Substitutions in a nanobody modelled against proteasome assembly chaperone 4

The target was proteasome assembly chaperone 4 from Apinae bees, possibly a single domain of the protein. The site consisted mainly of β-strands and adjoining loops, and the binder was a 125-residue nanobody. All structures and outcomes were computed rather than measured, so the effects on binding, however reasonable, remain predictions.

Target sequence: MENQSEEMVKSQCDLKFHEFMAQIGDLSIVYHMIKMEDSLYVWVGNYNDNTMNDLSFAIKSPYEKEPVTTKIMGSIFNDCSSNLAKRLSKKLSMPVYISFNIFNLNNLSLLLIEKRLRDELNLHPDFLI

Starting nanobody: QVQLVESGGGSVQAGGSLRLSCAASGSTSSILAYGWFRQAPGKEREGVAALRFFFGITYYADSVKGRFTVSLDNAKNTVYLQMNSLKPEDTALYYCAAIVRASSTTITEESMDYWGQGTQVTVSA

Numbering runs sequentially along each chain rather than by an antibody scheme, and every substitution was in the nanobody. Initially, its CDR1 lay against target E19, M21 and Y47, its CDR2 covered a patch including target F17, H32 and W43, and its CDR3 formed backbone hydrogen bonds with target F17 and E19. Each variant was built on and compared with the current lead, at first the starting design.

(1) S29->L and S30->H in CDR1, with I57->M in CDR2, replaced residues touching target Y47, M21 and F17, respectively. The combination was predicted to destabilize the complex. No reliable pose emerged, and no single substitution could be blamed.

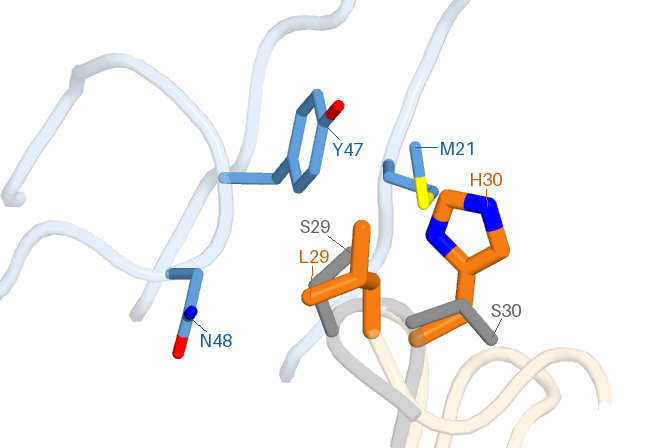
S29->L and S30->H near target M21, Y47 and N48, with old side chains in gray, new ones in orange and target residues in blue. These views use one predicted model apiece and draw its polar contacts as dashes; some don't hold up in repeat predictions, and the text doesn't count them.

(2) F54->L removed a CDR2 ring that rested against target H32, W43 and N50. Computed binding went down, and the binder's placement became uncertain. A flat aromatic ring may suit the target's histidine and tryptophan better than a branched aliphatic chain does.

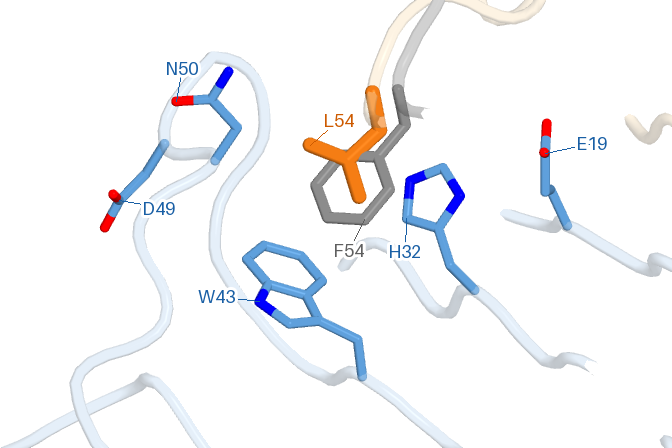
F54->L beside target H32, W43 and N50.

(3) S104->E put an acid in CDR3 where serine had grazed target F17 and H18. This was computed to be unfavorable. The model settled on no clear pose, and the serine's faint contacts offered little explanation.

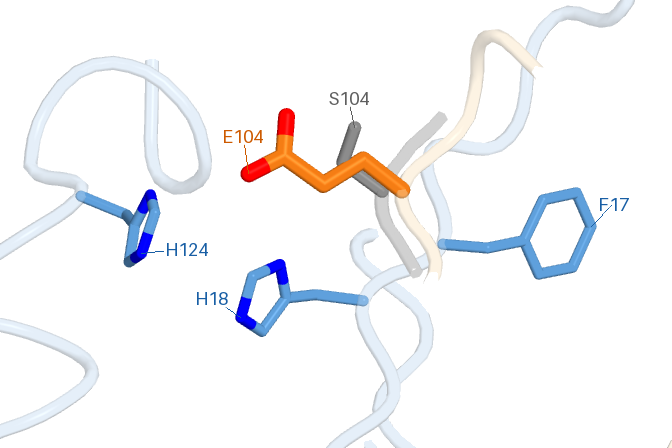
S104->E with target F17, H18 and H124.

(4) S30->F enlarged a CDR1 residue lying against target M21. The substitution was predicted to stabilize the complex, and the variant became the current lead. In a shifted pose, the ring kept M21 and also reached target Y47, plausibly burying more nonpolar surface.

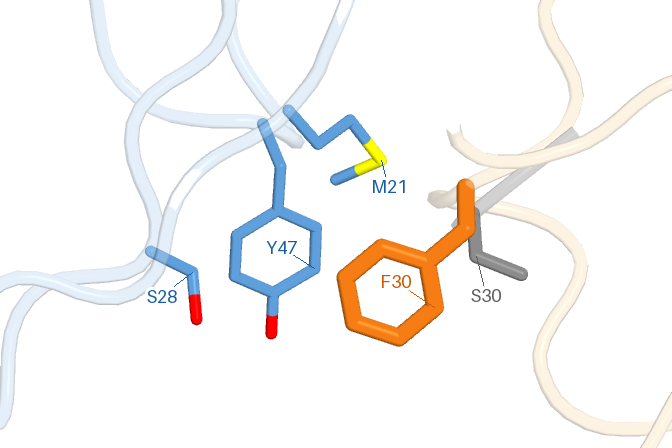
S30->F near target M21 and Y47.

(5) F55->N replaced a CDR2 ring contacting target F17, E19, H32, M33 and I34, while A102->V enlarged a CDR3 residue against target F20. Computed binding fell sharply, leaving no trustworthy pose. A small polar amide would fill that largely hydrophobic patch poorly, although crowding by valine could also have contributed.

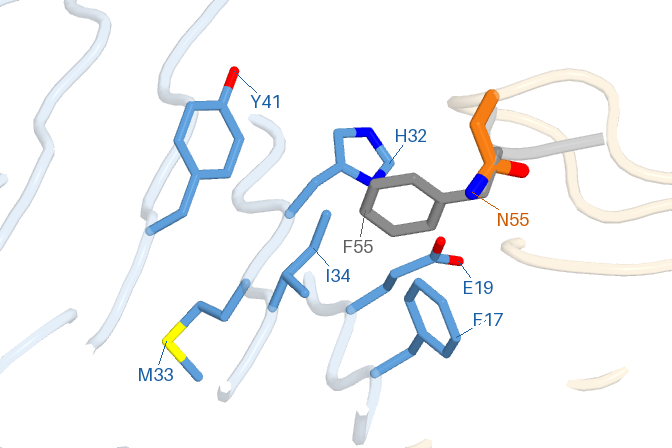
F55->N among target F17, E19, H32, M33 and I34.

(6) F30->G, L32->K and S104->R altered residues that respectively met target M21 and Y47, lay against target E19, and brushed target F17 and H18. Together they were expected to hurt greatly. The complex could not be modelled with confidence; lost CDR1 packing and the added positive charges were both possible causes.

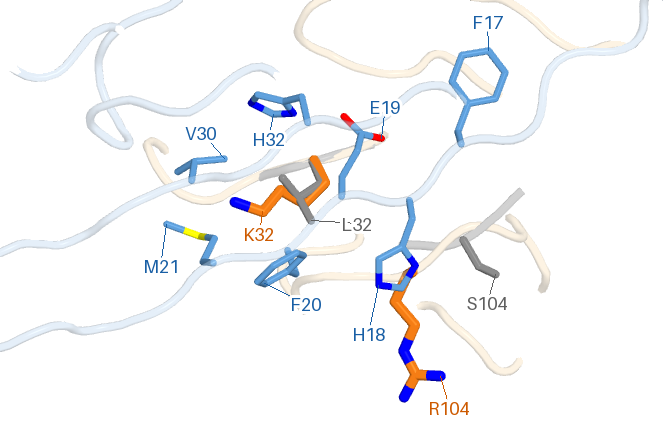
L32->K and S104->R near target F17, H18 and E19, with the variant laid onto the earlier design's pose.

(7) S29->V changed the CDR1 serine adjoining target Y47. The result was computed to be unfavorable. Valine made no lasting target contact, and binder F55 lost its packing against target F17, E19 and M33, suggesting an indirect disturbance of CDR2.

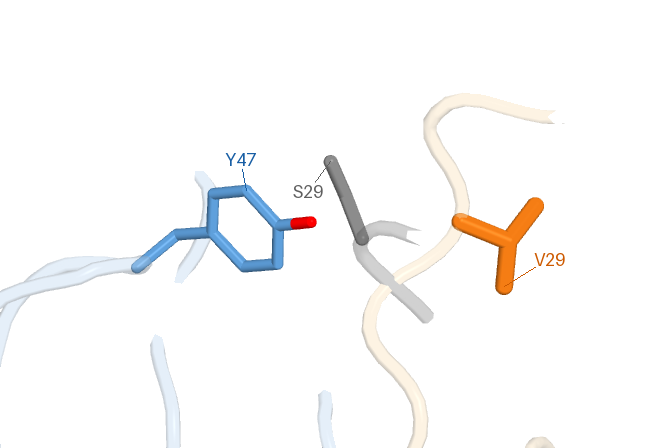
S29->V near target Y47, with the old binder laid onto the new pose.

(8) R101->D and S103->A changed CDR3 residues whose backbones hydrogen-bonded to those of target M21 and E19, respectively. Computed binding went up, and both were carried forward. The hydrogen bonds persisted, as main-chain pairing can when side chains change. The contacts therefore did not explain the gain or show which substitution supplied it.

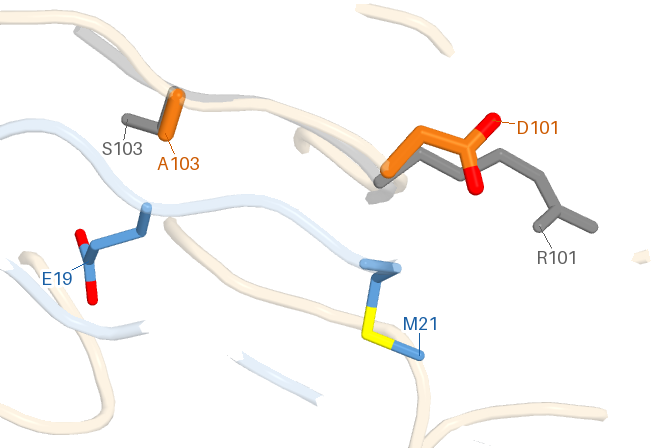
R101->D and S103->A alongside target M21 and E19.

(9) L32->Y exchanged the CDR1 leucine resting on target E19 for a larger, aromatic residue. It was predicted to destabilize the complex severely. No dependable pose was found, perhaps because the space beside this target strand fitted leucine but not a longer side chain.

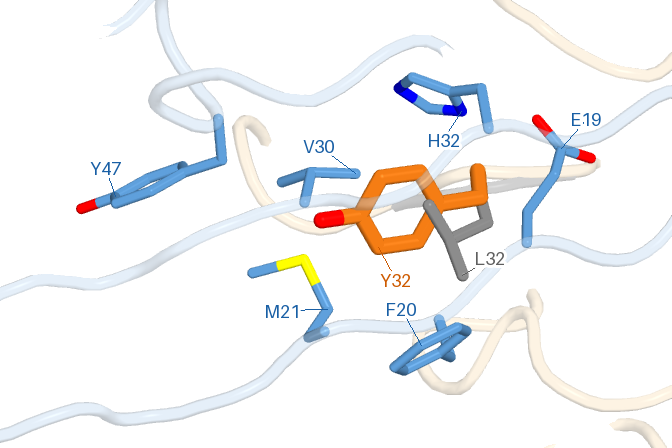
L32->Y near target E19, M21 and H32, with the variant laid onto the earlier design's pose.

(10) Y59->K replaced a CDR2 tyrosine that only skimmed target F17. The substitution was expected to hurt. Lysine held no consistent contact with the target, but so small a loss did not clearly account for the outcome.

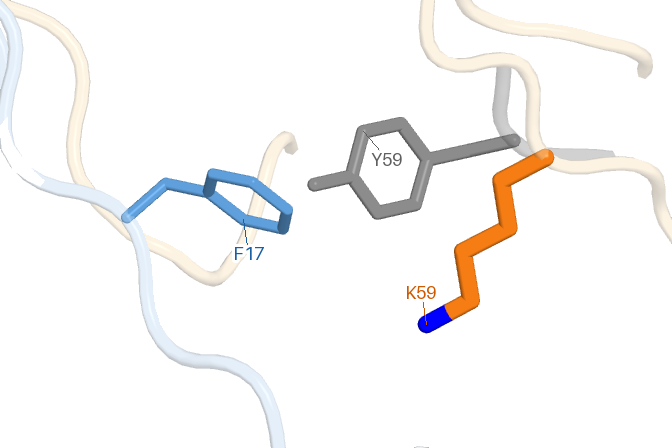
Y59->K near target F17.

(11) F30->R, F54->V and A102->R replaced residues packed, in turn, against target M21 and Y47, target H32, W43 and N50, and target F20. Computed binding declined. In a shifted pose, binder R102 reached target H18 and formed a salt bridge with target E120, but lay near the like-charged target R116. Binder T28 and I31 gained backbone hydrogen bonds to target Y47, and binder L32 met target M21. However, binder R30 only grazed M21, V54 kept only target H32, and F55 lost target F17, E19 and M33. The lost packing probably outweighed the gains.

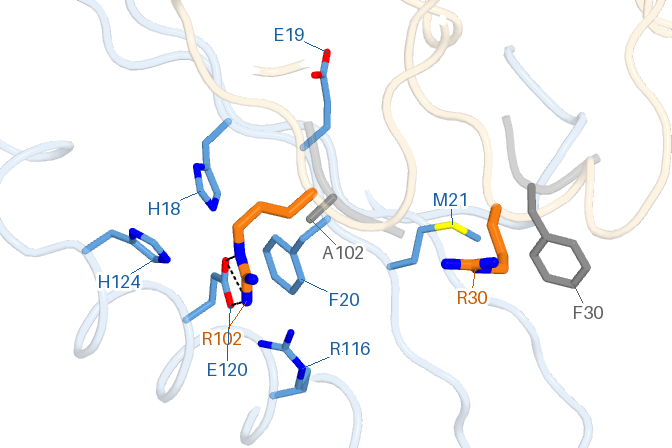
A102->R and F30->R with target H18, F20, M21, R116 and E120.

(12) S29->V again replaced the serine beside target Y47, now in a binder carrying D101 and A103. This time it was predicted to stabilize the complex, and it entered the current lead. Valine still had no persistent contact, but binder F30 gained target V30 and F55 kept its partners. The contrast with variant 7 suggested an indirect effect that depended on the surrounding sequence.

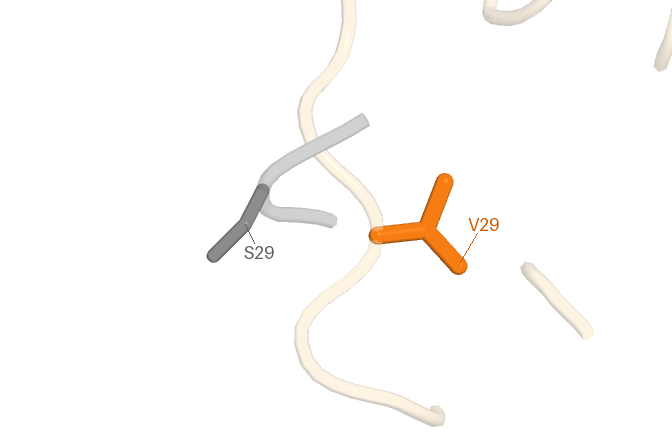
S29->V, with the old binder laid onto the new pose and no target residue close enough to be drawn.

(13) F54->L and Y59->E changed the ring against target H32, W43 and N50 and the tyrosine at the edge of target F17. The pair was computed to be strongly unfavorable. Leucine retained those partners and added a backbone hydrogen bond to N50, while glutamate met target V9. Yet the pose moved, and binder F55 lost target F17 and E19. Keeping local contacts apparently did not ensure that the rest of CDR2 stayed seated.

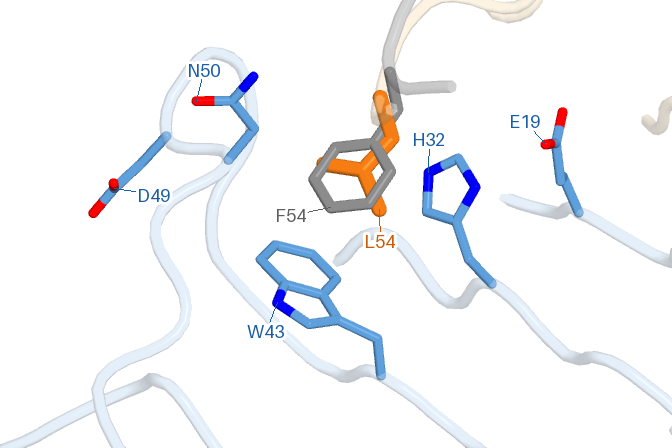
F54->L beside target H32, W43 and N50.

(14) T106->S trimmed a CDR3 residue with no regular target contact. Computed binding was essentially unchanged, and the current lead was kept. Serine likewise stayed clear of the target, so the lost methyl group probably mattered little.

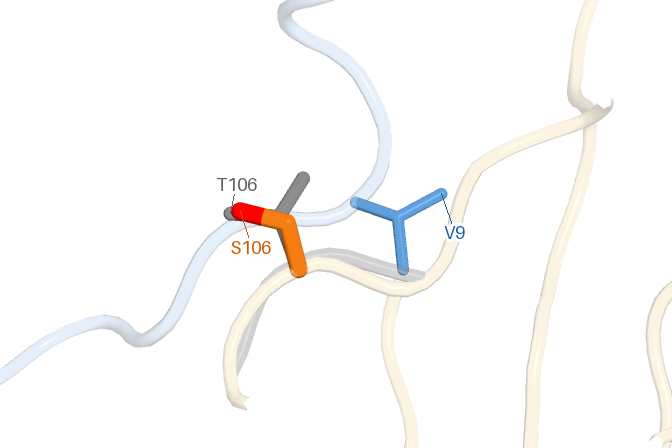
T106->S near target V9, with the old binder laid onto the new pose.

(15) F30->S removed a ring then touching target V30 and Y47, F53->I changed a CDR2 residue without stable target contact, and F55->W enlarged the ring against target F17, E19, H32, M33 and I34. The set was expected to help, and the variant became the current lead. Tryptophan kept the hydrophobic contacts, reached target Y41 and hydrogen-bonded to E19, presumably through its indole NH. Binder S30 returned to target M21, and binder V29 now met target Y47. Tryptophan offered a plausible explanation, but its contribution was not isolated.

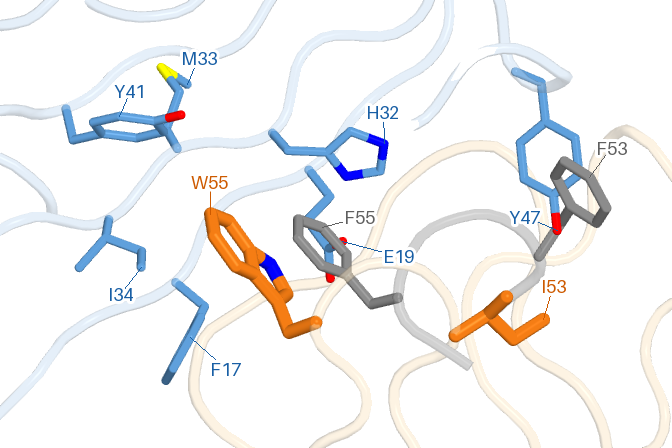
F55->W and F53->I with target F17, E19, H32, I34 and Y41.

(16) I57->V, Y59->R and D101->E altered, respectively, a residue packed on target F17, one lightly touching target K10 and F17, and one paired with the backbone of target M21. Computed binding stayed about level, and none was adopted. Valine still met F17, arginine brushed it and glutamate kept the backbone bond, consistent with a largely preserved interface.

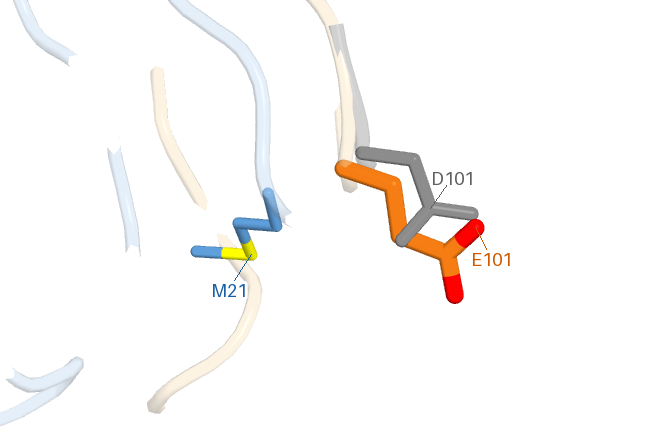
D101->E beside target M21.

(17) R52->I replaced a CDR2 arginine that lay on target F17 and formed a salt bridge with target E19. It came with F54->L, against target H32, W43 and N50, and S104->A, at the fringe of target F17. Computed binding dropped steeply, and no credible pose remained. Losing the salt bridge may have compounded the cost of leucine seen in variant 2.

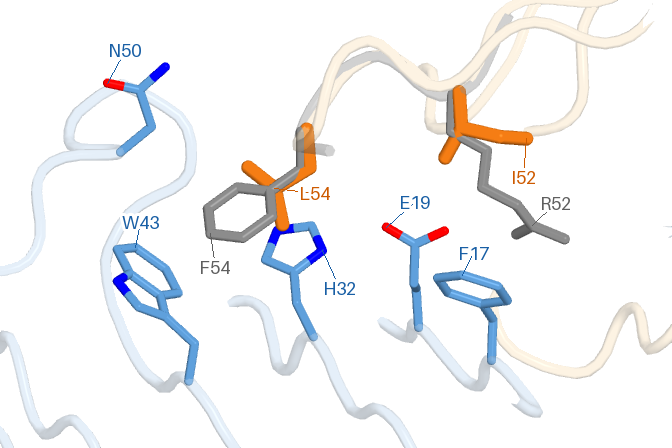
R52->I and F54->L near target F17, E19, H32 and W43, with the variant laid onto the earlier design's pose.

Variant 15 was the best design overall, with a confidently modelled interface and far better predicted binding than the start. It carried S29->V, F53->I, F55->W, R101->D and S103->A, while position 30 had returned to serine.

Final nanobody: QVQLVESGGGSVQAGGSLRLSCAASGSTVSILAYGWFRQAPGKEREGVAALRIFWGITYYADSVKGRFTVSLDNAKNTVYLQMNSLKPEDTALYYCAAIVDAASTTITEESMDYWGQGTQVTVSA

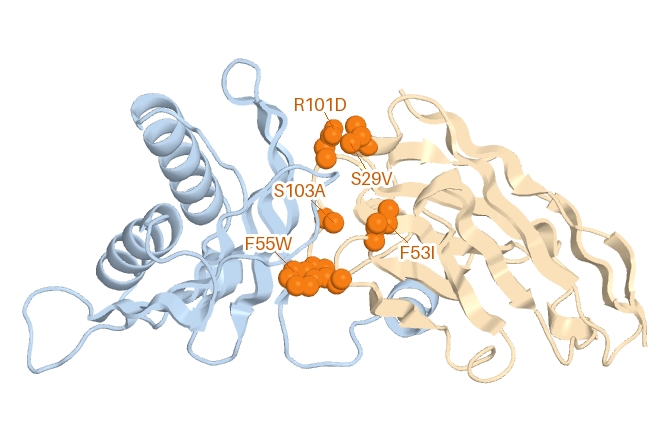
The final complex, with the target in pale blue, the binder in pale orange and side chains that differ from the start as orange spheres.

For this target, the predictions favored an aromatic CDR2 and a CDR3 paired with the strand running from target K16 to M21. The preferred CDR2 had F54 against target H32, W43 and N50, and W55 in the patch around target F17 and I34, where it also hydrogen-bonded to target E19. Binder R52 supplied a positive charge for E19, and an aliphatic residue at 57 covered F17. In CDR3, binder positions 101, 103 and 105 bonded through the backbone, with an acid at 101, alanines at 102 and 103, and threonine at 105 in the best design. In CDR1, leucine was preferred at 32, whereas the merits of valine at 29 and of serine or phenylalanine at 30 appeared to depend on context. Single substitutions argued against leucine at 54, tyrosine at 32, glutamate at 104 and lysine at 59. Combined ones cautioned, less directly, against removing R52, placing a small polar residue at 55, or gaining new contacts at the expense of CDR2 packing.